# Editing an antibody Fv against a Bacteroidota DUF721 domain protein

The target is a DUF721 domain-containing protein from a Bacteroidota bacterium: MSDIKPLGKVLEDLLQMYRLKSKVNEVNLTRDWEAIVGPLIAKKTEKIVLKNGVLHITISSAPLKQELRYSKDQILSLIEERFGKGYVTGLEVH

The starting binder is an antibody Fv with a heavy and a light chain: VH: EVQLQESGPSLVKPSQTLSLTCSVTGDSITELYWSWIRKFPGNKLEYMGYISKSGFKSYHPSLKSRISITRDTSKNQYYLQLNSVTTEDTATYYCARFDSPYWGQGTSVTVSS VL: DIVLTQSPATLSVTPGDSVSLSCRASQSVDDDLHWYQQKSHESPRLLIKYASERASGIPSRFSGSGSGTDFTLSINSVETEDFGMYFCQQTDSLARTFGGGTKLEIK

Co-folded model of the target and the binder:
Amino acid sequence: MSDIKPLGKVLEDLLQMYRLKSKVNEVNLTRDWEAIVGPLIAKKTEKIVLKNGVLHITISSAPLKQELRYSKDQILSLIEERFGKGYVTGLEVH
Amino acid sequence: EVQLQESGPSLVKPSQTLSLTCSVTGDSITELYWSWIRKFPGNKLEYMGYISKSGFKSYHPSLKSRISITRDTSKNQYYLQLNSVTTEDTATYYCARFDSPYWGQGTSVTVSS
Amino acid sequence: DIVLTQSPATLSVTPGDSVSLSCRASQSVDDDLHWYQQKSHESPRLLIKYASERASGIPSRFSGSGSGTDFTLSINSVETEDFGMYFCQQTDSLARTFGGGTKLEIK
């Protein structure tokens, strides 16, 4: 009995491991953001958050928000090339 | 010691593709951000686009459908392709590093029949 | 598109004069405005970045001010080497638009 976890405990452990991996991924994306998108976009980026596999980017420039939305697939491809498949599953610009 | 040099044809016919090369010495092109700018007759400047350290490409919205910026890191060169040119694309074309003062000397391109 | 309007189009001065060049943006660009100088037969040279920060090696007679939509390049005591074209550029958007330029010429 002590070596067998209840189903609820197993699910809680898996969620914690996912959250830790997600935070590490967020730190790495934040560190490398300027190298990925360039200094103009990086300068206007107020916040970078990774939630549920989706990268949330807060941009202070209205025209740049729209251009970043059009570049979503390019950015996701570069993240995949740099960090591997499944690092993020989507991009949202706010 | 950072030097940029544009090269390519000085004359291109309408509807053809303009292809230019920027050769960079003194820096690695993977370490910085590189751009193309053009100056029209009448002293009007237009920023055309850039390529980032990772290869991210960002273009002027009016050129997006016909511009391509690429690079060859083994040659330390980056390139401009502008498709379907018209006489309105006649200009002096500059390659430049994002954080100046490193601009190339410029190359004059005329689009004419 | 963000439009930058530079005025005057031409400014004729005598060496030693102090001058101000205007650049106005059609919408706020915060402090993301830069000034370039281009002399005849030369490539453009960055003078001022982010509205007020002098680029490396630029003499102190050049200064920039402004934010939002109204920007000024000032040249205190113009020297003969200062004659040429002056452009502002915004980098708040991917278009990175230039103004139409101001020609500084000898009177």

The target's site is mostly helical. One stretch, A35 to K44, bends at G38 and presents P39, L40, I41 and the lysines K43 and K44. Another runs from S61, in a loop, through helical residues including L64, E67, Q74 and L78. Binder residues are labelled heavy or light and numbered sequentially along each chain.

All structures and binding changes here are model predictions, not experimental observations. Each round edits the working design, the best one so far.

## Round 1: heavy F56Y + light D92N

Heavy F56, in CDR-H2, packs against target V37, I41, S71, Q74, I75 and L78. Light D92, in CDR-L3, forms a salt bridge with target K44 and hydrogen bonds to target S61. Relative to the working design, the pair greatly weakens the predicted association and is dropped.

The model cannot place this variant with confidence. A hydroxyl pushed into a largely nonpolar pocket could be costly, as could losing the charge opposite K44, but the two effects cannot be separated.

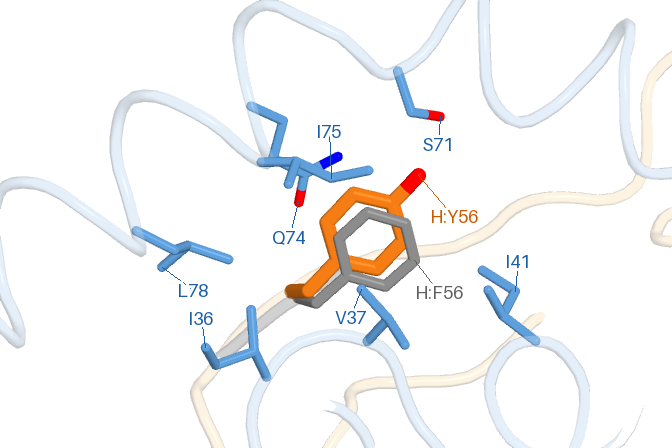
Heavy F56Y laid onto the earlier design's pose near target V37, I41, I75 and L78, with the old side chain gray, the new one orange and target residues blue. These views use one predicted model apiece and draw its polar contacts as dashes; the description keeps to bonds found in a majority of the models.

## Round 2: heavy L32G

Heavy L32, in CDR-H1, makes no lasting contact with the target. The binder bearing L32G is predicted to stick far better than the working design and replaces it.

The glycine makes no lasting contact either, so the contacts do not explain the gain. Removing bulk and freeing the backbone may let the loop settle differently.

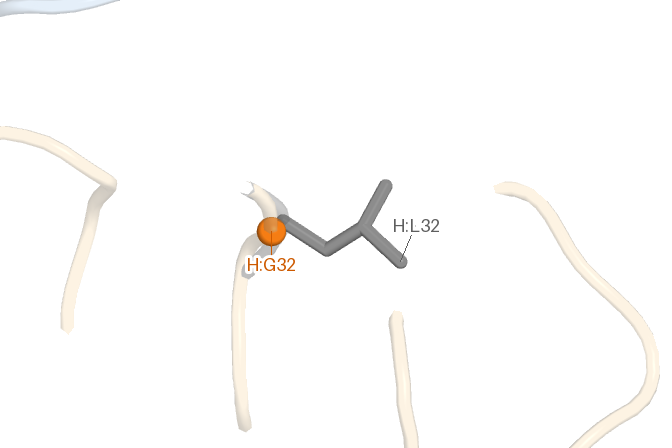
Heavy L32G, with no target residue close enough to be drawn.

## Round 3: light D30W

Light D30, in CDR-L1, forms a salt bridge with target K44. By the model's reckoning, the D30W variant is a far weaker binder than the working design, which stays.

No reliable pose emerges. Tryptophan removes a negative charge and puts a large ring beside the lysine, and either change could disturb this charged part of the interface.

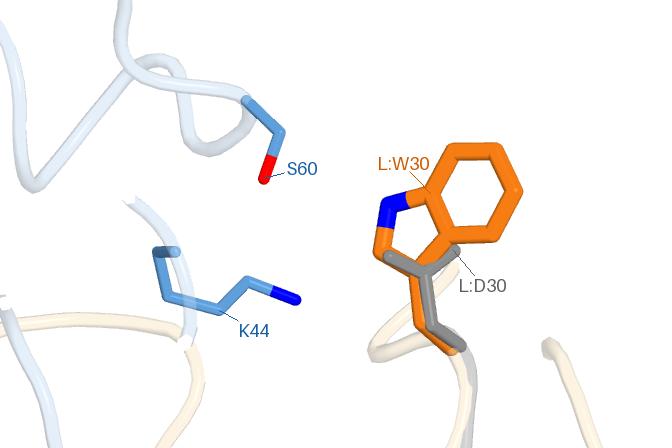
Light D30W laid onto the earlier design's pose, with target K44 and S60.

## Round 4: heavy Y33K + heavy Y50H

Heavy Y33, in CDR-H1, hydrogen bonds to the backbone of target E34 and lies against target E34, A35, G38 and P39. Heavy Y50, in CDR-H2, hydrogen bonds to the backbone of target V37. As a variant of the working design, the pair is predicted to be a much weaker binder and is discarded.

The bound arrangement is uncertain. Histidine may be too short to reach V37, and lysine may be unwelcome on a binder facing a lysine-bearing helix. Neither edit can be blamed individually.

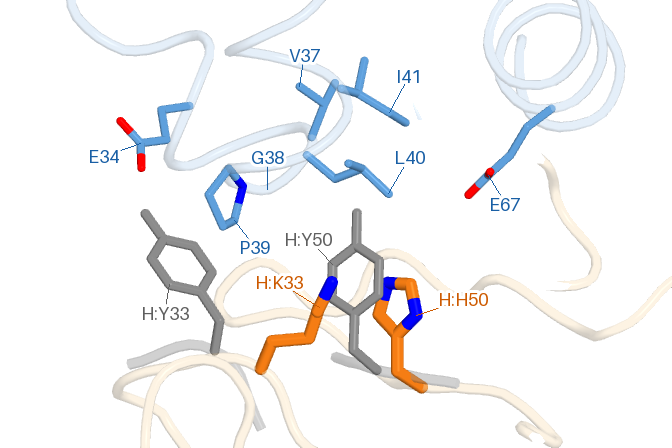
Heavy Y33K + heavy Y50H, with target E34, V37, G38 and P39 among the residues drawn.

## Round 5: heavy Y33D

This round edits heavy Y33 alone, whose ring covers the bend at target G38 and P39 and whose hydrogen bond goes to the target E34 backbone. Y33D gives a far tighter predicted binder than the working design and is carried forward.

The aspartate keeps only the packing against P39 and shows no salt bridge, so contacts alone do not account for the gain. A shorter side chain may fit the bend more comfortably, or its charge may favor the target's lysines from a distance.

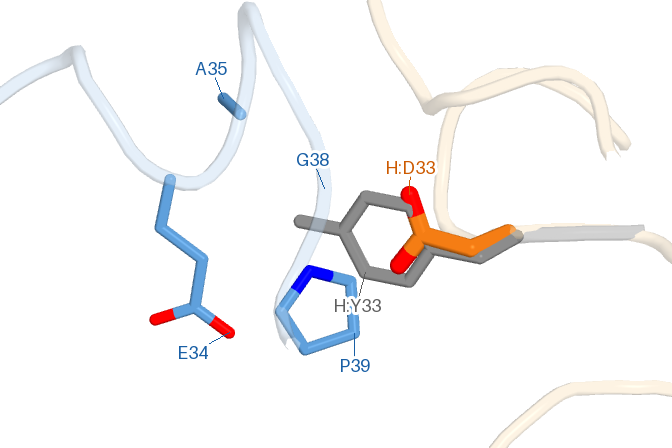
Heavy Y33D beside target E34, A35, G38 and P39.

## Round 6: heavy S52A + heavy G55Q

In CDR-H2, heavy S52 hydrogen bonds to the backbone of target I36, while heavy G55 only grazes target Q74 and L78. Relative to the working design, the pair sharply weakens the modelled association and is not kept.

The alanine merely brushes target A35 through G38, and the glutamine brushes Q74. Heavy K53 also loses its packing on target A35. The missing serine hydroxyl and a less flexible turn are both plausible causes.

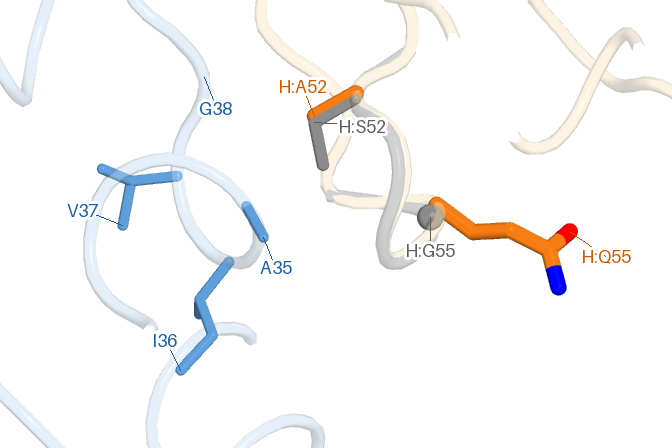
Heavy S52A + heavy G55Q, with target A35, I36, V37 and G38.

## Round 7: heavy S52A

Heavy S52, the partner of the target I36 backbone, now changes while heavy G55 stays. The binder bearing S52A is expected to stick far worse than the working design, which is retained.

Again the alanine has only glancing contact with target A35 through G38. This edit alone suffices for a large loss, probably because carbonyls at the end of the target helix need a hydrogen bond donor, which a methyl group cannot supply.

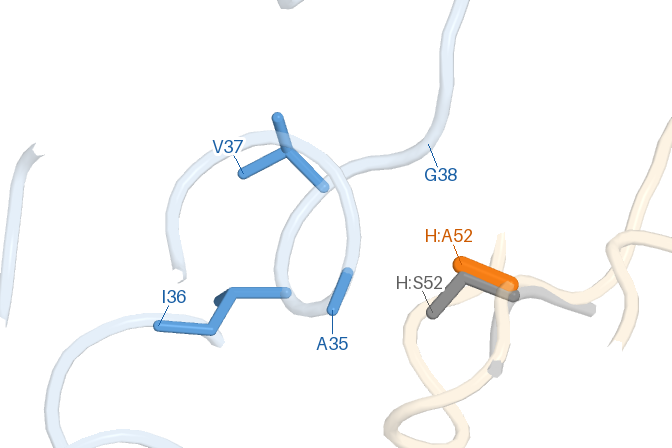
Heavy S52A facing target A35, I36, V37 and G38.

## Round 8: heavy D33G

Heavy D33 rests against target P39. By the model's reckoning, the D33G variant binds much more weakly than the working design, so the aspartate stays.

Glycine has no persistent target contact, and new packing between heavy K64, in the framework, and target Y70 does not compensate. The benefit of Y33D therefore seems to involve more than removing a ring. The aspartate's packing, its charge or its restraint on the loop may matter.

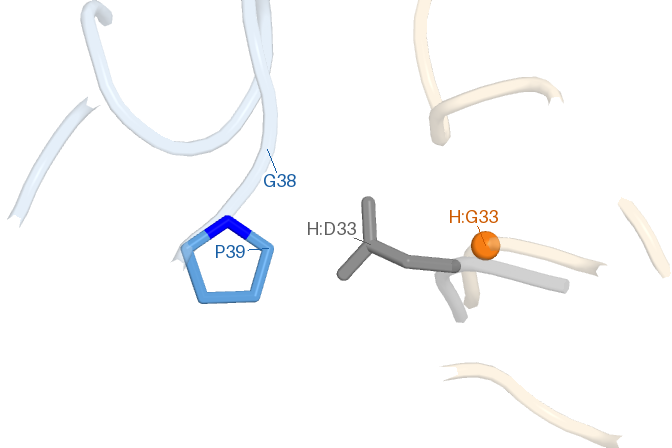
Heavy D33G near target G38 and P39.

## Round 9: heavy S52G

This edit removes the side chain of heavy S52, which hydrogen bonds to the target I36 backbone. As a variant of the working design, S52G is a far weaker binder in the prediction and is set aside.

The glycine loses steady contact, and heavy S54 loses its backbone-to-backbone hydrogen bond with target A35. Light D32 gains packing on target K43. Since alanine and glycine both fare badly, the serine hydroxyl probably helps hold CDR-H2 against the helix end.

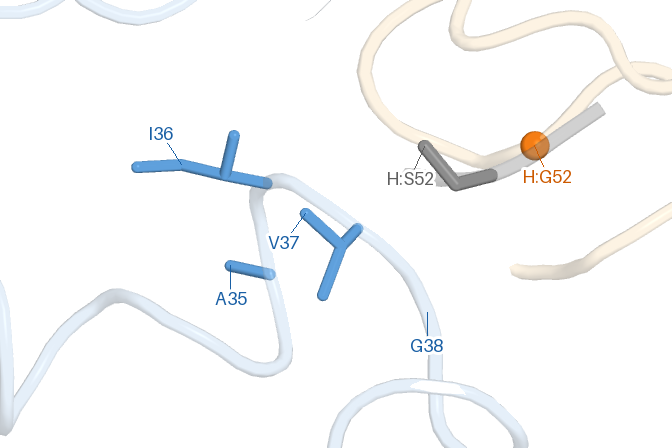
Heavy S52G with target A35, I36, V37 and G38.

## Round 10: heavy S54A + heavy F98Y

Heavy S54 packs on target I36, hydrogen bonds to the backbone of target A35 and I36, and pairs its own backbone with A35. Heavy F98, in CDR-H3, lies against target P39. Together the edits give a tighter predicted binder than the working design, and both are carried forward.

The alanine keeps the backbone pairing and the I36 packing, while heavy S52 gains a hydrogen bond to the A35 backbone. The tyrosine still rests on P39. S52 may take over part of the lost hydroxyl's job, but neither edit can be credited alone.

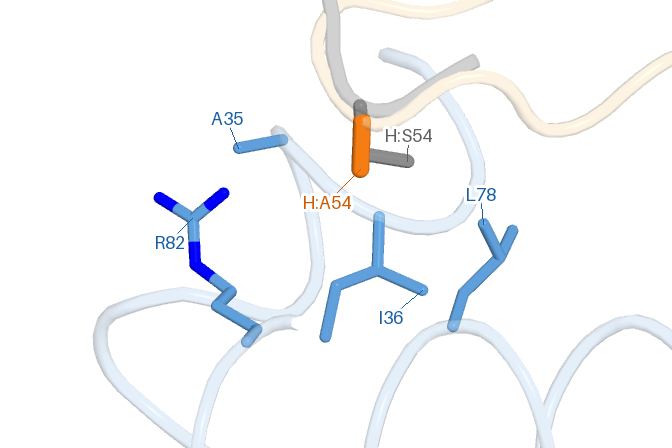
Heavy S54A with target A35, I36, L78 and R82.

## Round 11: heavy Y50K

Heavy Y50 hydrogen bonds to the backbone of target V37 and packs against target V37 and G38. Relative to the working design, Y50K weakens the predicted association and is dropped.

Lysine preserves the hydrogen bond but loses the packing. A flat ring probably covers this bend better than a flexible, charged chain does.

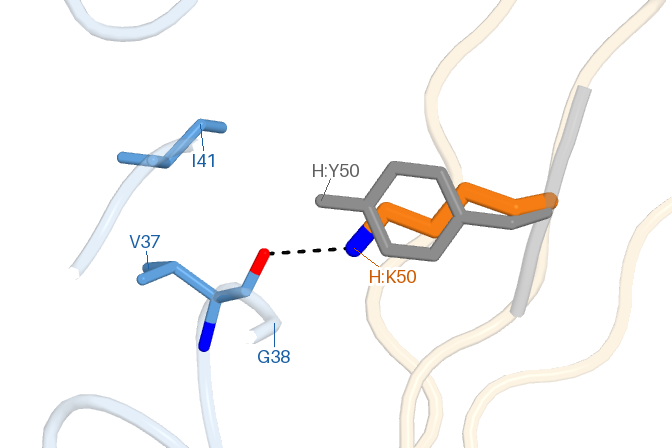
Heavy Y50K near target V37, G38 and I41.

## Round 12: heavy F56N

Heavy F56 fills the pocket lined by target V37, I41, S71, Q74, I75 and L78. The binder bearing F56N is predicted to stick far worse than the working design, so phenylalanine stays.

Asparagine hydrogen bonds to Q74 and touches L78 but gives up the remaining packing. The pocket appears to favor a large, wholly nonpolar side chain. That also fits round 1, although tyrosine was not tested alone.

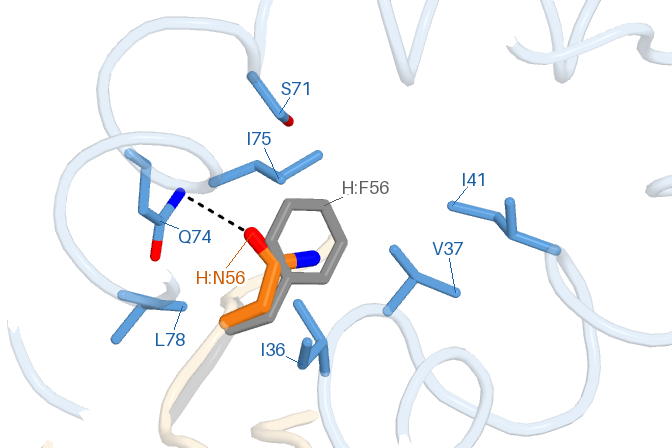
Heavy F56N among target V37, I41, S71, Q74, I75 and L78.

## Round 13: heavy S58R

Heavy S58, in CDR-H2, hydrogen bonds to target E67. By the model's reckoning, the S58R variant is a weaker binder than the working design and is not adopted.

Arginine forms a salt bridge with E67, hydrogen bonds to target S71 and packs on target I41 and E67. These richer contacts do not explain the loss. Confining a long, charged side chain and stripping away its water may cost more than they return.

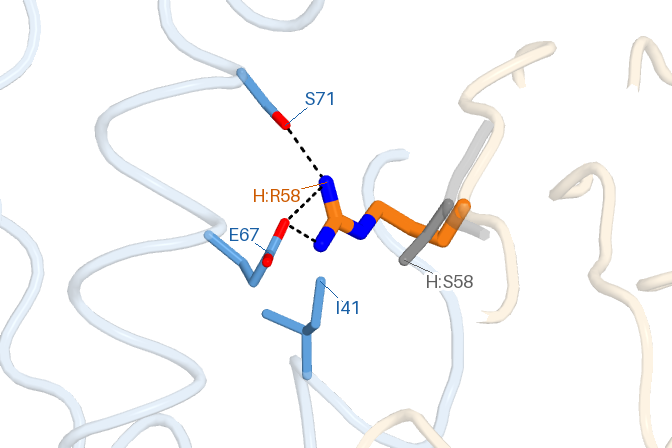
Heavy S58R with target I41, E67 and S71.

## Round 14: heavy Y98M

Heavy Y98 lies against target P39. As a variant of the working design, Y98M is predicted to be about equally effective, and the tyrosine is retained.

Methionine packs on P39 and also reaches target L40. With phenylalanine, tyrosine and methionine all making the proline contact, this position seems to need nonpolar surface more than a particular ring.

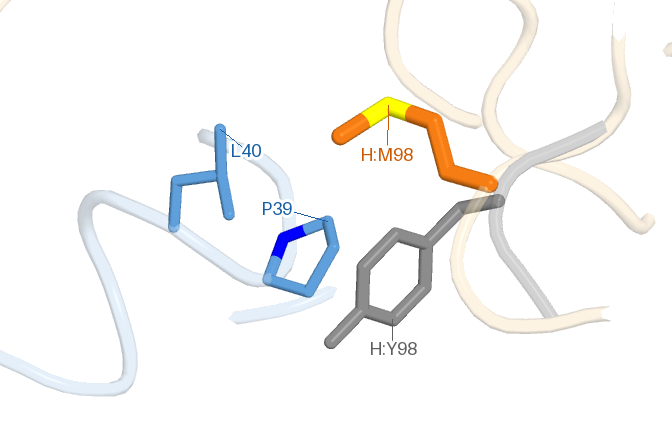
Heavy Y98M beside target P39 and L40.

## Round 15: light D31G

Light D31, in CDR-L1, forms a salt bridge with target K43. D31G gives a binder predicted to be about as tight as the working design, which remains unchanged.

The glycine makes no sustained target contact. The lost salt bridge may matter little because light D32 also pairs with K43.

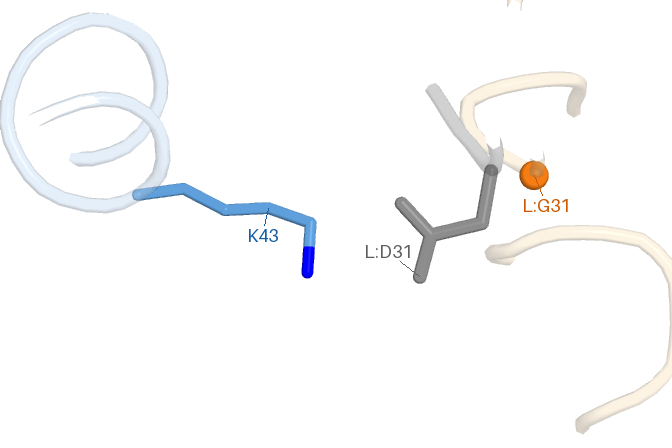
Light D31G near target K43.

## Round 16: light L94W + light R96K

In CDR-L3, light L94 packs on target L64 and E67, and light R96 on target L40. Relative to the working design, the pair weakens the computed association and is not kept.

Tryptophan keeps the leucine's contacts and adds target L40 and I41, while lysine still touches L40. The contacts offer no clear explanation. The larger ring may crowd the site, or lysine may support the loop less well, and neither edit is isolated.

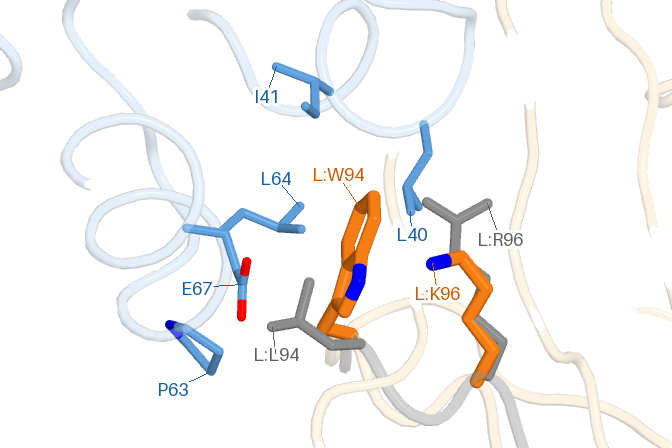
Light L94W + light R96K with target L40, I41, P63, L64 and E67.

## The resulting design

The best design overall comes from round 10 and carries heavy L32G + Y33D + S54A + F98Y, with the light chain unchanged. It is predicted to bind far better than the start, with a confidently modelled interface.

Its sequence is: VH: EVQLQESGPSLVKPSQTLSLTCSVTGDSITEGDWSWIRKFPGNKLEYMGYISKAGFKSYHPSLKSRISITRDTSKNQYYLQLNSVTTEDTATYYCARYDSPYWGQGTSVTVSS VL: DIVLTQSPATLSVTPGDSVSLSCRASQSVDDDLHWYQQKSHESPRLLIKYASERASGIPSRFSGSGSGTDFTLSINSVETEDFGMYFCQQTDSLARTFGGGTKLEIK

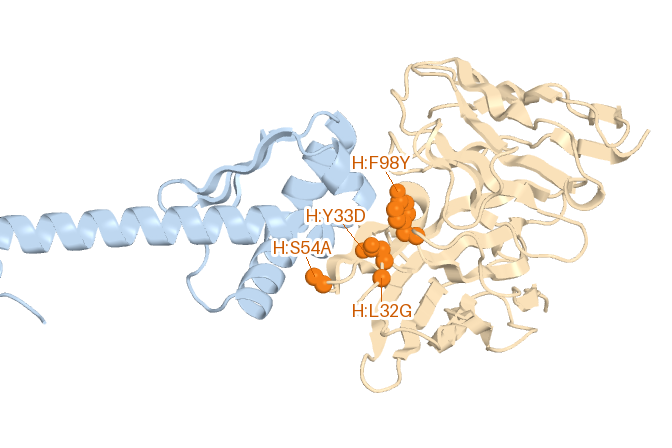
The whole final complex, with the target pale blue, the binder pale orange and side chains that differ from the start as orange spheres.

## What this target wants from a binder

The predictions favor a CDR-H2 that fills a pocket and grips exposed backbone. Heavy 56 is best served by phenylalanine, among target V37, I41, I75 and L78. Heavy 52 needs its serine hydroxyl for the backbone of target A35 and I36, and heavy 50 favors tyrosine, which both bonds to and covers target V37. Alanine is accommodated at heavy 54.

Near target P39, the model prefers aspartate at heavy 33 and accepts tyrosine or methionine at heavy 98. Glycine is favored at heavy 32, although it makes no steady contact.

Acidic light-chain residues face the target's lysines. The predictions support keeping light D30 and, less certainly, light D92 opposite K44. Light D31 appears dispensable, and light D32, which bridges K43 and K44, is untested.

The predictions argue against a small polar residue in the heavy 56 pocket, removing the hydroxyl at heavy 52, glycine at heavy 33, lysine at heavy 50 and tryptophan at light 30. They also warn against adding bulk merely to gain contacts, since heavy S58R and light L94W + R96K both touch more of the target yet are predicted to bind less well.